# Side-chain swaps in a minibinder against an HD domain-containing protein

The target was an HD domain-containing protein from Bacillota.

Target sequence: MRQDIINYISKEVEFRCKQPSNFFGMGCFYHIKAVVNNAELIADRYNADREVVIIAAWLHDIASVTDYSLYEEHHIHGARIAEEILKELNYQPDKIKLVQQCIKNHRGSVLNGKQTKEEVCIADADAISHFDNVPSLLYLAYVKKNLDFIEGVEFVKNKLKRSFEKLSDESKELYKDKYQSVMKLLDY

Starting binder sequence: PFDEYRRMLKKYAQEEDEEEAMKILRKLLKILQDILENSDLDPDEREELEKIIERTKVEIIITFMLQ

Computed backbone of the complex, before any changes:
């Protein structure tokens, strides 16, 4: 495991997230950390390259946190930025390609290619993070969007439903009970 | 110019997919910023438009966090 690369990348991502020019704010960093944690937890289950998964999870939003103008083509710009960083760190070229594929496909869509185990791991980890962060979703609904009681609960339930529906079949089986428990907790 | 804004706002209100909502919100922000830059607005109109722009930025941030 190239821990030197992981340490460098996590510090670089934190630095970019902290910049005043970061349109999305410091919340990006905490989201990225949550995705890294969940991706690491499921990587072995998917028989995925754990190192690639951790690196890809750290870098998956790199275009957006670097420059808001890059958001429109963030899958392309993110892959380019990741390649630049990883080449400078002498990462193995075949693994750089895997990381780039993960970044291009991290939102659960497939862009005209095979879906690797690492790609599935990142996409699922992103969705799974919402099951663990229901208080954050309720905060967004009630405080940031200023929704009333019924509107806020439905907003969160609909988001969790969409997140569960886009999971791979394996992750659906693993997280079905957790998803159902959270949905039942939100029943009124 | 405001007709285009109103059309896009209706599309956003109906969109549940965060990726598509983000596309709509980004276009809304661009429309609003073009109006601010290119229109002869009195101070009250300018202030109101700036508030709408800031709210639109907040919606973009929220939508990004939900993805």
């Amino acid at each position: 495991m190239r821990q030197d690369i992981i340490n460098y990348i996590s510090k670089e991502v934190e630095f970019r997230c902290k910049q005043p020019s970061n349109f999305f704010g410091m919340g990006c960093f905490y989201h990225i950390k949550a995705v890294v944690n969940n991706a690491e937890l499921i990587a072995d289950r998917y028989n995925a390259d754990r190192e690639v998964v951790i690196i890809a999870a750290w870098l998956h939003d790199i275009a957006s946190v670097t420059d808001y103008s890059l958001y429109e083509e963030h899958h392309i710009h993110g892959a380019r930025i990741a390649e630049e960083i990883l080449k400078e760190l002498n990462y193995q070229p075949d693994k750089i390609k895997l990381v780039q594929q993960c970044i291009k496909n991290h939102r659960g869509s497939v862009l005209n290619g095979k879906q690797t185990k690492e790609e599935v791991c990142i996409a699922d980890a992103d969705a799974i993070s919402h099951f663990d962060n229901v208080p954050s979703l309720l905060y967004l609904a009630y405080v940031k969007k200023n929704l009333d009681f019924i509107e806020g609960v439905e907003f969160v339930k609909n988001k969790l439903k969409r997140s569960f529906e886009k999971l791979s079949d394996e992750s659906k089986e693993l997280y079905k009970d957790k998803y159902q428990s959270v949905m039942k907790l939100l029943d009124y | 110019p405001f007709d285009e804004y109103r059309r896009m706002l209706k599309k956003y209100a109906q969109e549940e997919d965060e990726e598509e909502a983000m596309k709509i919100l980004r276009k809304l922000l661009k429309i609003l910023q073009d109006i601010l830059e290119n229109s002869d607005l009195d101070p009250d109109e300018r202030e109101e438009l700036e508030k709408i722009i800031e709210r639109t930025k907040v919606e973009i941030i929220i939508t990004f966090m939900l993805q």

All structures and effects on binding described here were predicted by computation, and none was measured in an experiment.

## Step 1. M22I and I62Q

Swapping M22I in binder helix 2 and I62Q in helix 3 was predicted to destabilize the complex. Position 22 still lay against target Y71, but Q62 touched only target K144, whereas I62 had also reached K145. A polar amide may suit the aliphatic stems of these lysines less well. Elsewhere, target R107 traded its contacts with binder Q67 for a salt bridge to binder D17. The starting design was retained.

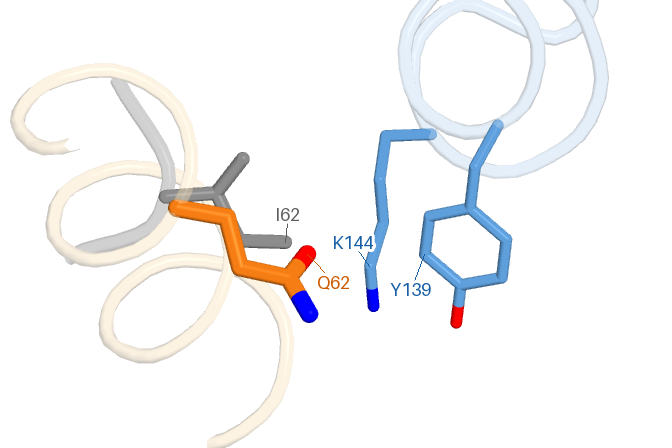
I62Q near target Y139 and K144, with the old binder laid onto the new pose (old side chain gray, new one orange, target residues blue). These views use one predicted model apiece and draw its polar contacts as dashes; the discussion ignores those that don't recur across predictions.

## Step 2. K57Y, I61Y and M65F

With K57Y, I61Y and M65F in helix 3, predicted binding was greatly reduced, and the swaps were dropped. Binder K57 and I61 had rested on target F23, I61 also on F24, and M65 on F24, G27 and C28. The variant could not be placed reliably, so its contacts were unknown, but three added rings may have crowded this patch.

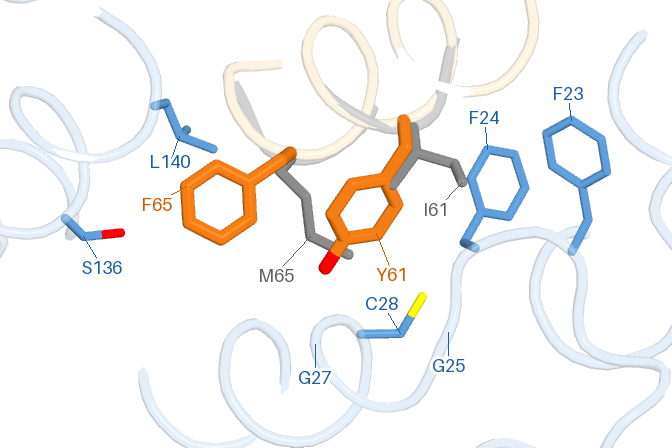
M65F and I61Y, laid onto the earlier pose, near target F23, F24, G27 and C28.

## Step 3. R55Y, M65Y and Q67W

The combination R55Y, M65Y and Q67W reduced predicted binding and was discarded. Binder R55, in helix 3, had hydrogen-bonded to the backbone of target K144, and the terminal Q67 to target Y71 and R107. No dependable pose emerged. The aromatic replacements plausibly disrupted those bonds, and tyrosine may have fitted poorly where the flexible M65 had sat.

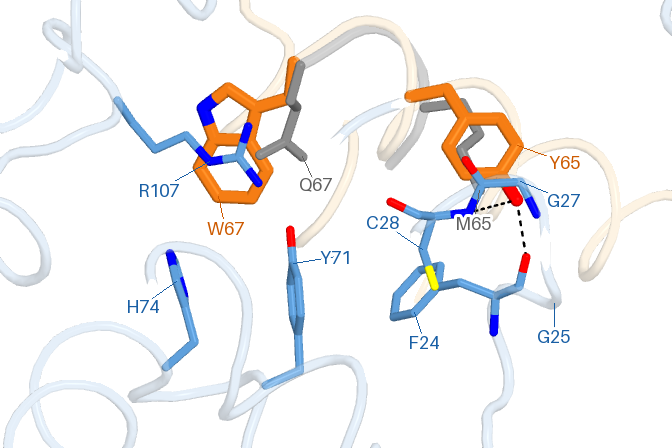
M65Y and Q67W with target F24, G27, C28, Y71 and R107.

## Step 4. R26M, T63V and Q67M

Together, R26M, T63V and Q67M were predicted to destabilize the complex and were not kept. Binder R26, in helix 2, had hydrogen-bonded to target Y68 and lain against Y68 and Y71, while T63 had no consistent partner. The new arrangement was uncertain, but methionine cannot donate the side-chain hydrogen bonds that arginine and glutamine offer, which may explain the loss.

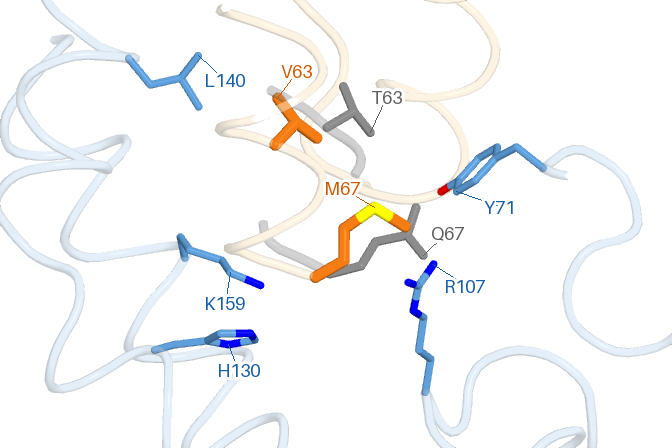
Q67M and T63V with target Y71, R107, H130, L140 and K159.

## Step 5. K57Q, I61F and L66Y

The helix 3 swaps K57Q, I61F and L66Y sharply reduced predicted binding and were set aside. The first two altered residues lying on the target loop bearing F23 and F24. Binder L66 had touched target F155, with backbone hydrogen bonds to H130 and K159. Excess bulk was a possible cause, although the pose was too uncertain to show it.

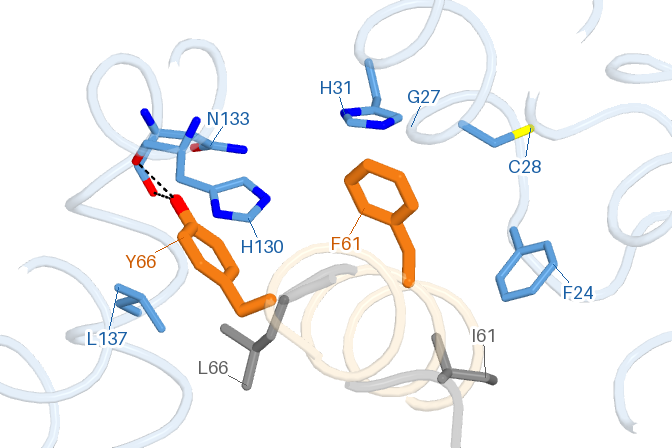
L66Y and I61F among target F24, G27, C28, H130 and L137.

## Step 6. I60Y

On its own, I60Y was predicted to destabilize the complex severely, so the starting design remained the best design so far. Binder I60, in helix 3, had leaned on target F23, and the tyrosine variant had no reliable placement. The site therefore appeared to suit a compact aliphatic side chain better than a long ring with a polar tip.

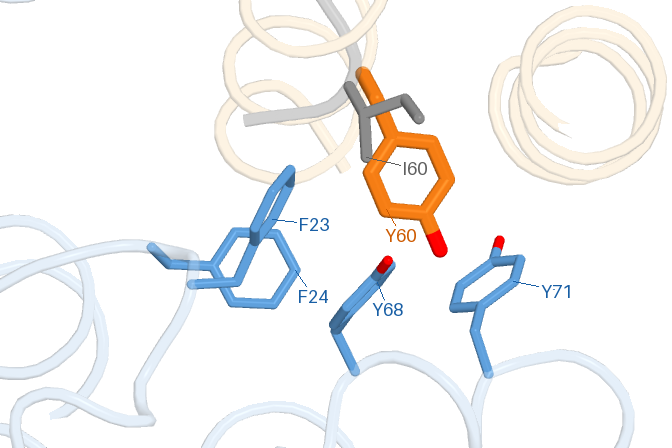
I60Y beside target F23, F24, Y68 and Y71.

## Step 7. Y12F, E19Y and I62V

The swaps Y12F, E19Y and I62V improved predicted binding, and all were carried forward. In helix 2, binder E19 had only grazed target R107, whereas Y19 packed against both R107 and H74, as a broad ring can against flat side chains. Binder V62 kept target K144 and K145 and added L140. F12, in helix 1, made no lasting contact, and binder Q67 lost target R107. The added packing probably helped, but no swap was tested alone.

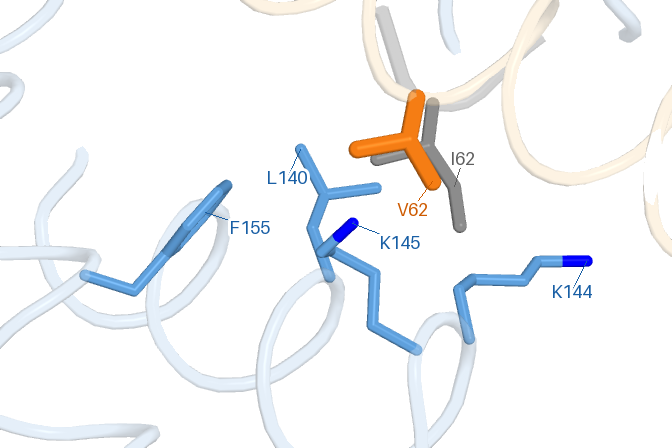
I62V with target L140, K144, K145 and F155.

## Step 8. E18W, Y19E and L66Y

When E18W, Y19E and L66Y were applied to the best design so far, predicted binding was greatly reduced. Binder W18, in helix 2, touched target F155 and K159 but lacked the glutamate's salt bridges to K159 and R162. Y19E undid the packing on target H74 and R107. Binder Y66 lay against target H130, L137 and K159, but its backbone no longer bonded to H130. These losses apparently outweighed the new packing, and the swaps were dropped.

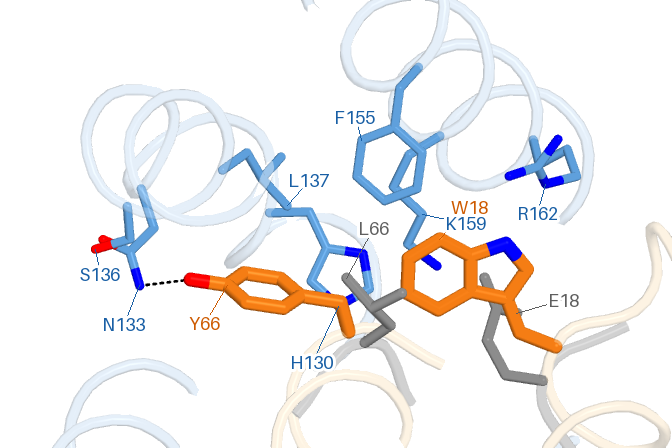
L66Y and E18W with target H130, L137, F155, K159 and R162.

## Step 9. E16D, Y19L and F64S

The set E16D, Y19L and F64S was predicted to destabilize the complex strongly and was rejected. Binder F64, in helix 3, had nestled among target residues including F24, D61, S64 and Y71, a space that serine would probably leave mostly empty. Binder Y19 also lost its ring, and loop residue E16, whose backbone had bonded to target R162, was shortened. Their separate effects were unresolved, as was the new pose.

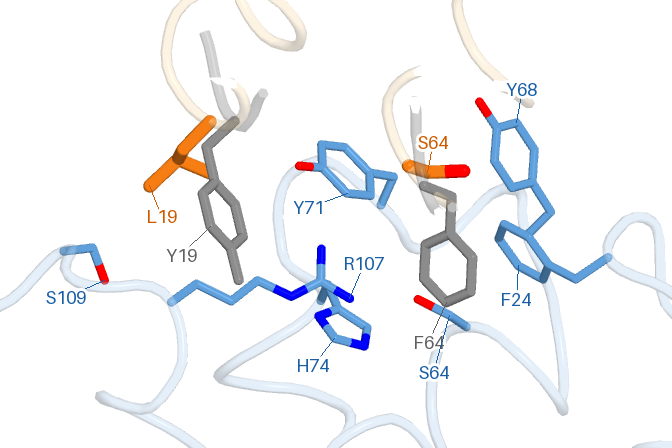
Binder F64S and Y19L with target F24, S64, Y71, H74 and R107.

## Step 10. E59K

The single swap E59K in helix 3 was predicted to stabilize the complex and was adopted. Binder E59 had formed a salt bridge with target K145, whereas K59 lay against target K144. Target K145 now met binder F12 and A13 and hydrogen-bonded to the F12 backbone, while binder E18 lost its salt bridges to target K159 and R162. Charge alone would argue against a lysine beside two others, so the benefit may have come from freeing K145 to engage helix 1.

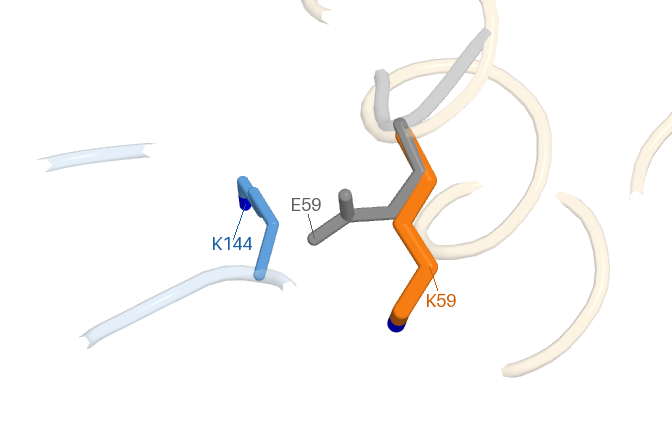
E59K beside target K144, with the old binder laid onto the new pose.

## Step 11. L29V

L29V, in helix 2, reduced predicted binding by a large margin, and leucine was retained. Binder L29 had reached target F23, but V29 had no steady partner. Binder E18 regained its salt bridge to target K159, evidently without compensating. Valine is shorter and less suited to helices, and either property could have mattered.

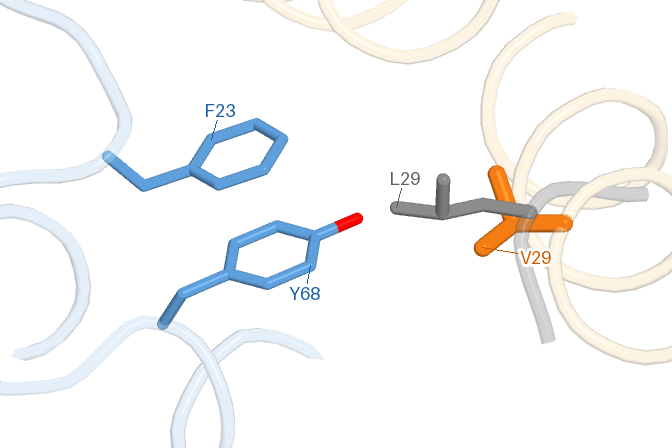
L29V near target F23 and Y68.

## Step 12. V58S and L66N

With V58S and L66N in helix 3, predicted binding was improved, giving a new best design so far. Binder V58 had scarcely met target K144, whereas S58 hydrogen-bonded to it, and binder K59 gained a bond to its backbone. Binder N66 kept much of the leucine's packing and added hydrogen bonds to the target S136 side chain and the S136 and L137 backbone, though its own backbone bond to H130 was lost. Small polar groups seemed to satisfy partners that hydrocarbons could not, but the credit could not be divided between the swaps.

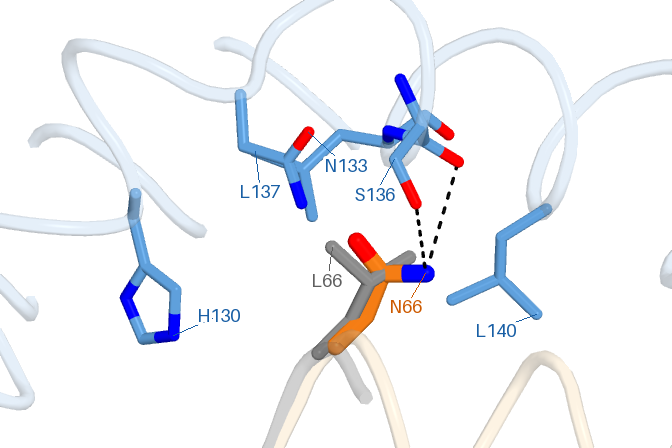
L66N with target H130, N133, S136, L137 and L140.

## Step 13. M65D, N66L and Q67Y

Introducing M65D, N66L and Q67Y was predicted to destabilize the complex greatly, and none was kept. The variant had no trustworthy pose. Aspartate would bring a charge to the largely nonpolar patch of target F24, G27 and C28, and leucine could not make the side-chain hydrogen bonds of binder N66. Q67Y also replaced a residue that had bonded to target Y71.

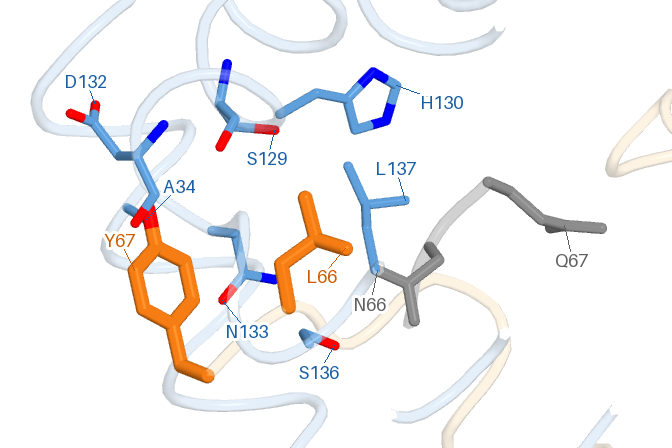
N66L and Q67Y, laid onto the earlier pose, near target H130, N133, S136 and L137.

## Step 14. E15I, R26F and M65L

After E15I, R26F and M65L, predicted binding was much reduced, and the variant was discarded. Binder loop residue E15 had bonded to target K145 through its backbone. Binder R26 had a hydrogen bond to target Y68 and a salt bridge with E72, neither available to phenylalanine. Branched leucine might also have fitted less well than M65, although the new contacts could not be established.

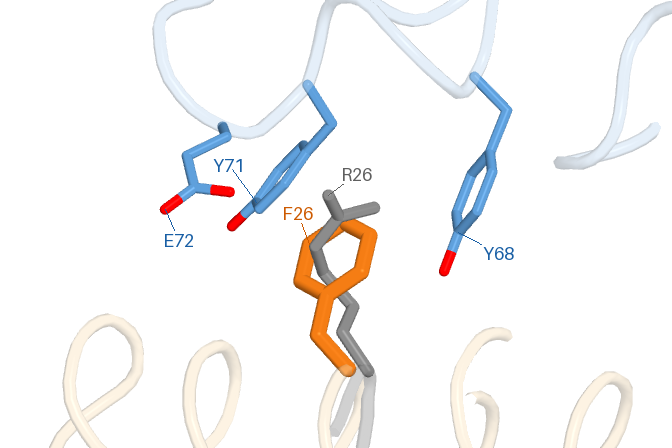
R26F, laid onto the earlier pose, with target Y68, Y71 and E72.

## Step 15. E16A and M65F

Pairing E16A with M65F strongly reduced predicted binding, so neither was adopted. Alanine removed the carboxylate through which binder E16 had engaged target N158 and R162, and phenylalanine replaced the methionine lying on target F24, G27 and C28. Either could have been responsible, and the binder's placement was uncertain.

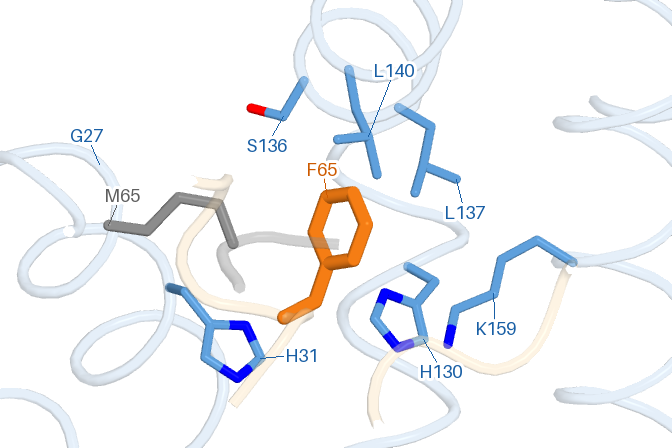
M65F with target G27, H31, H130, S136, L137 and L140.

## The final design and what the predictions favored

The best design overall came from step 12 and carried Y12F, E19Y, V58S, E59K, I62V and L66N. Its predicted binding was greatly improved over the start, and its interface was modelled with confidence.

Final binder sequence: PFDEYRRMLKKFAQEEDEYEAMKILRKLLKILQDILENSDLDPDEREELEKIIERTKSKIIVTFMNQ

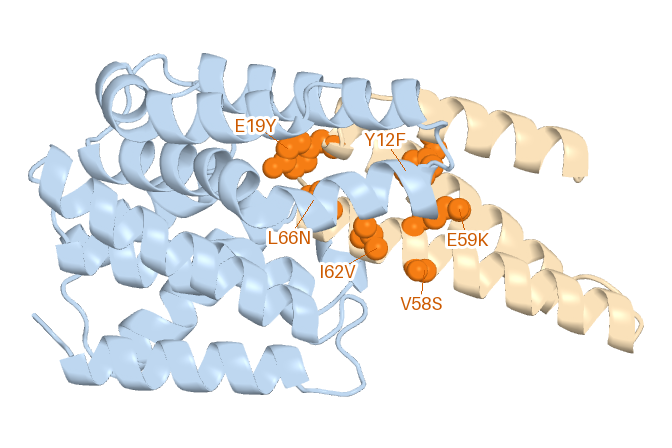
The whole final complex, with the target pale blue, the binder pale orange and the side chains that differ from the start as orange spheres.

The predictions favored a largely nonpolar binder face against target F23 and F24, formed by L29, I60, I61, F64 and M65. The clearest evidence was for leucine over valine at 29 and isoleucine over tyrosine at 60, each tested alone. Support for a ring at 64 and a flexible methionine at 65 came only from combined swaps, although every variant replacing M65 had reduced predicted binding.

Around this face, the favored binder had tyrosine at 19 against target R107, arginine at 26 by target Y68 and E72, asparagine at 66 by target S136 and L137, and glutamine at 67 by target Y71. Near target K144 it had serine at 58, lysine at 59 and valine at 62, with only the lysine's benefit isolated. The predictions argued against adding aromatic bulk at binder positions 60, 61 and 65 to 67, and against making 16, 26 or 67 nonpolar, though most of these cautions rested on swaps made together.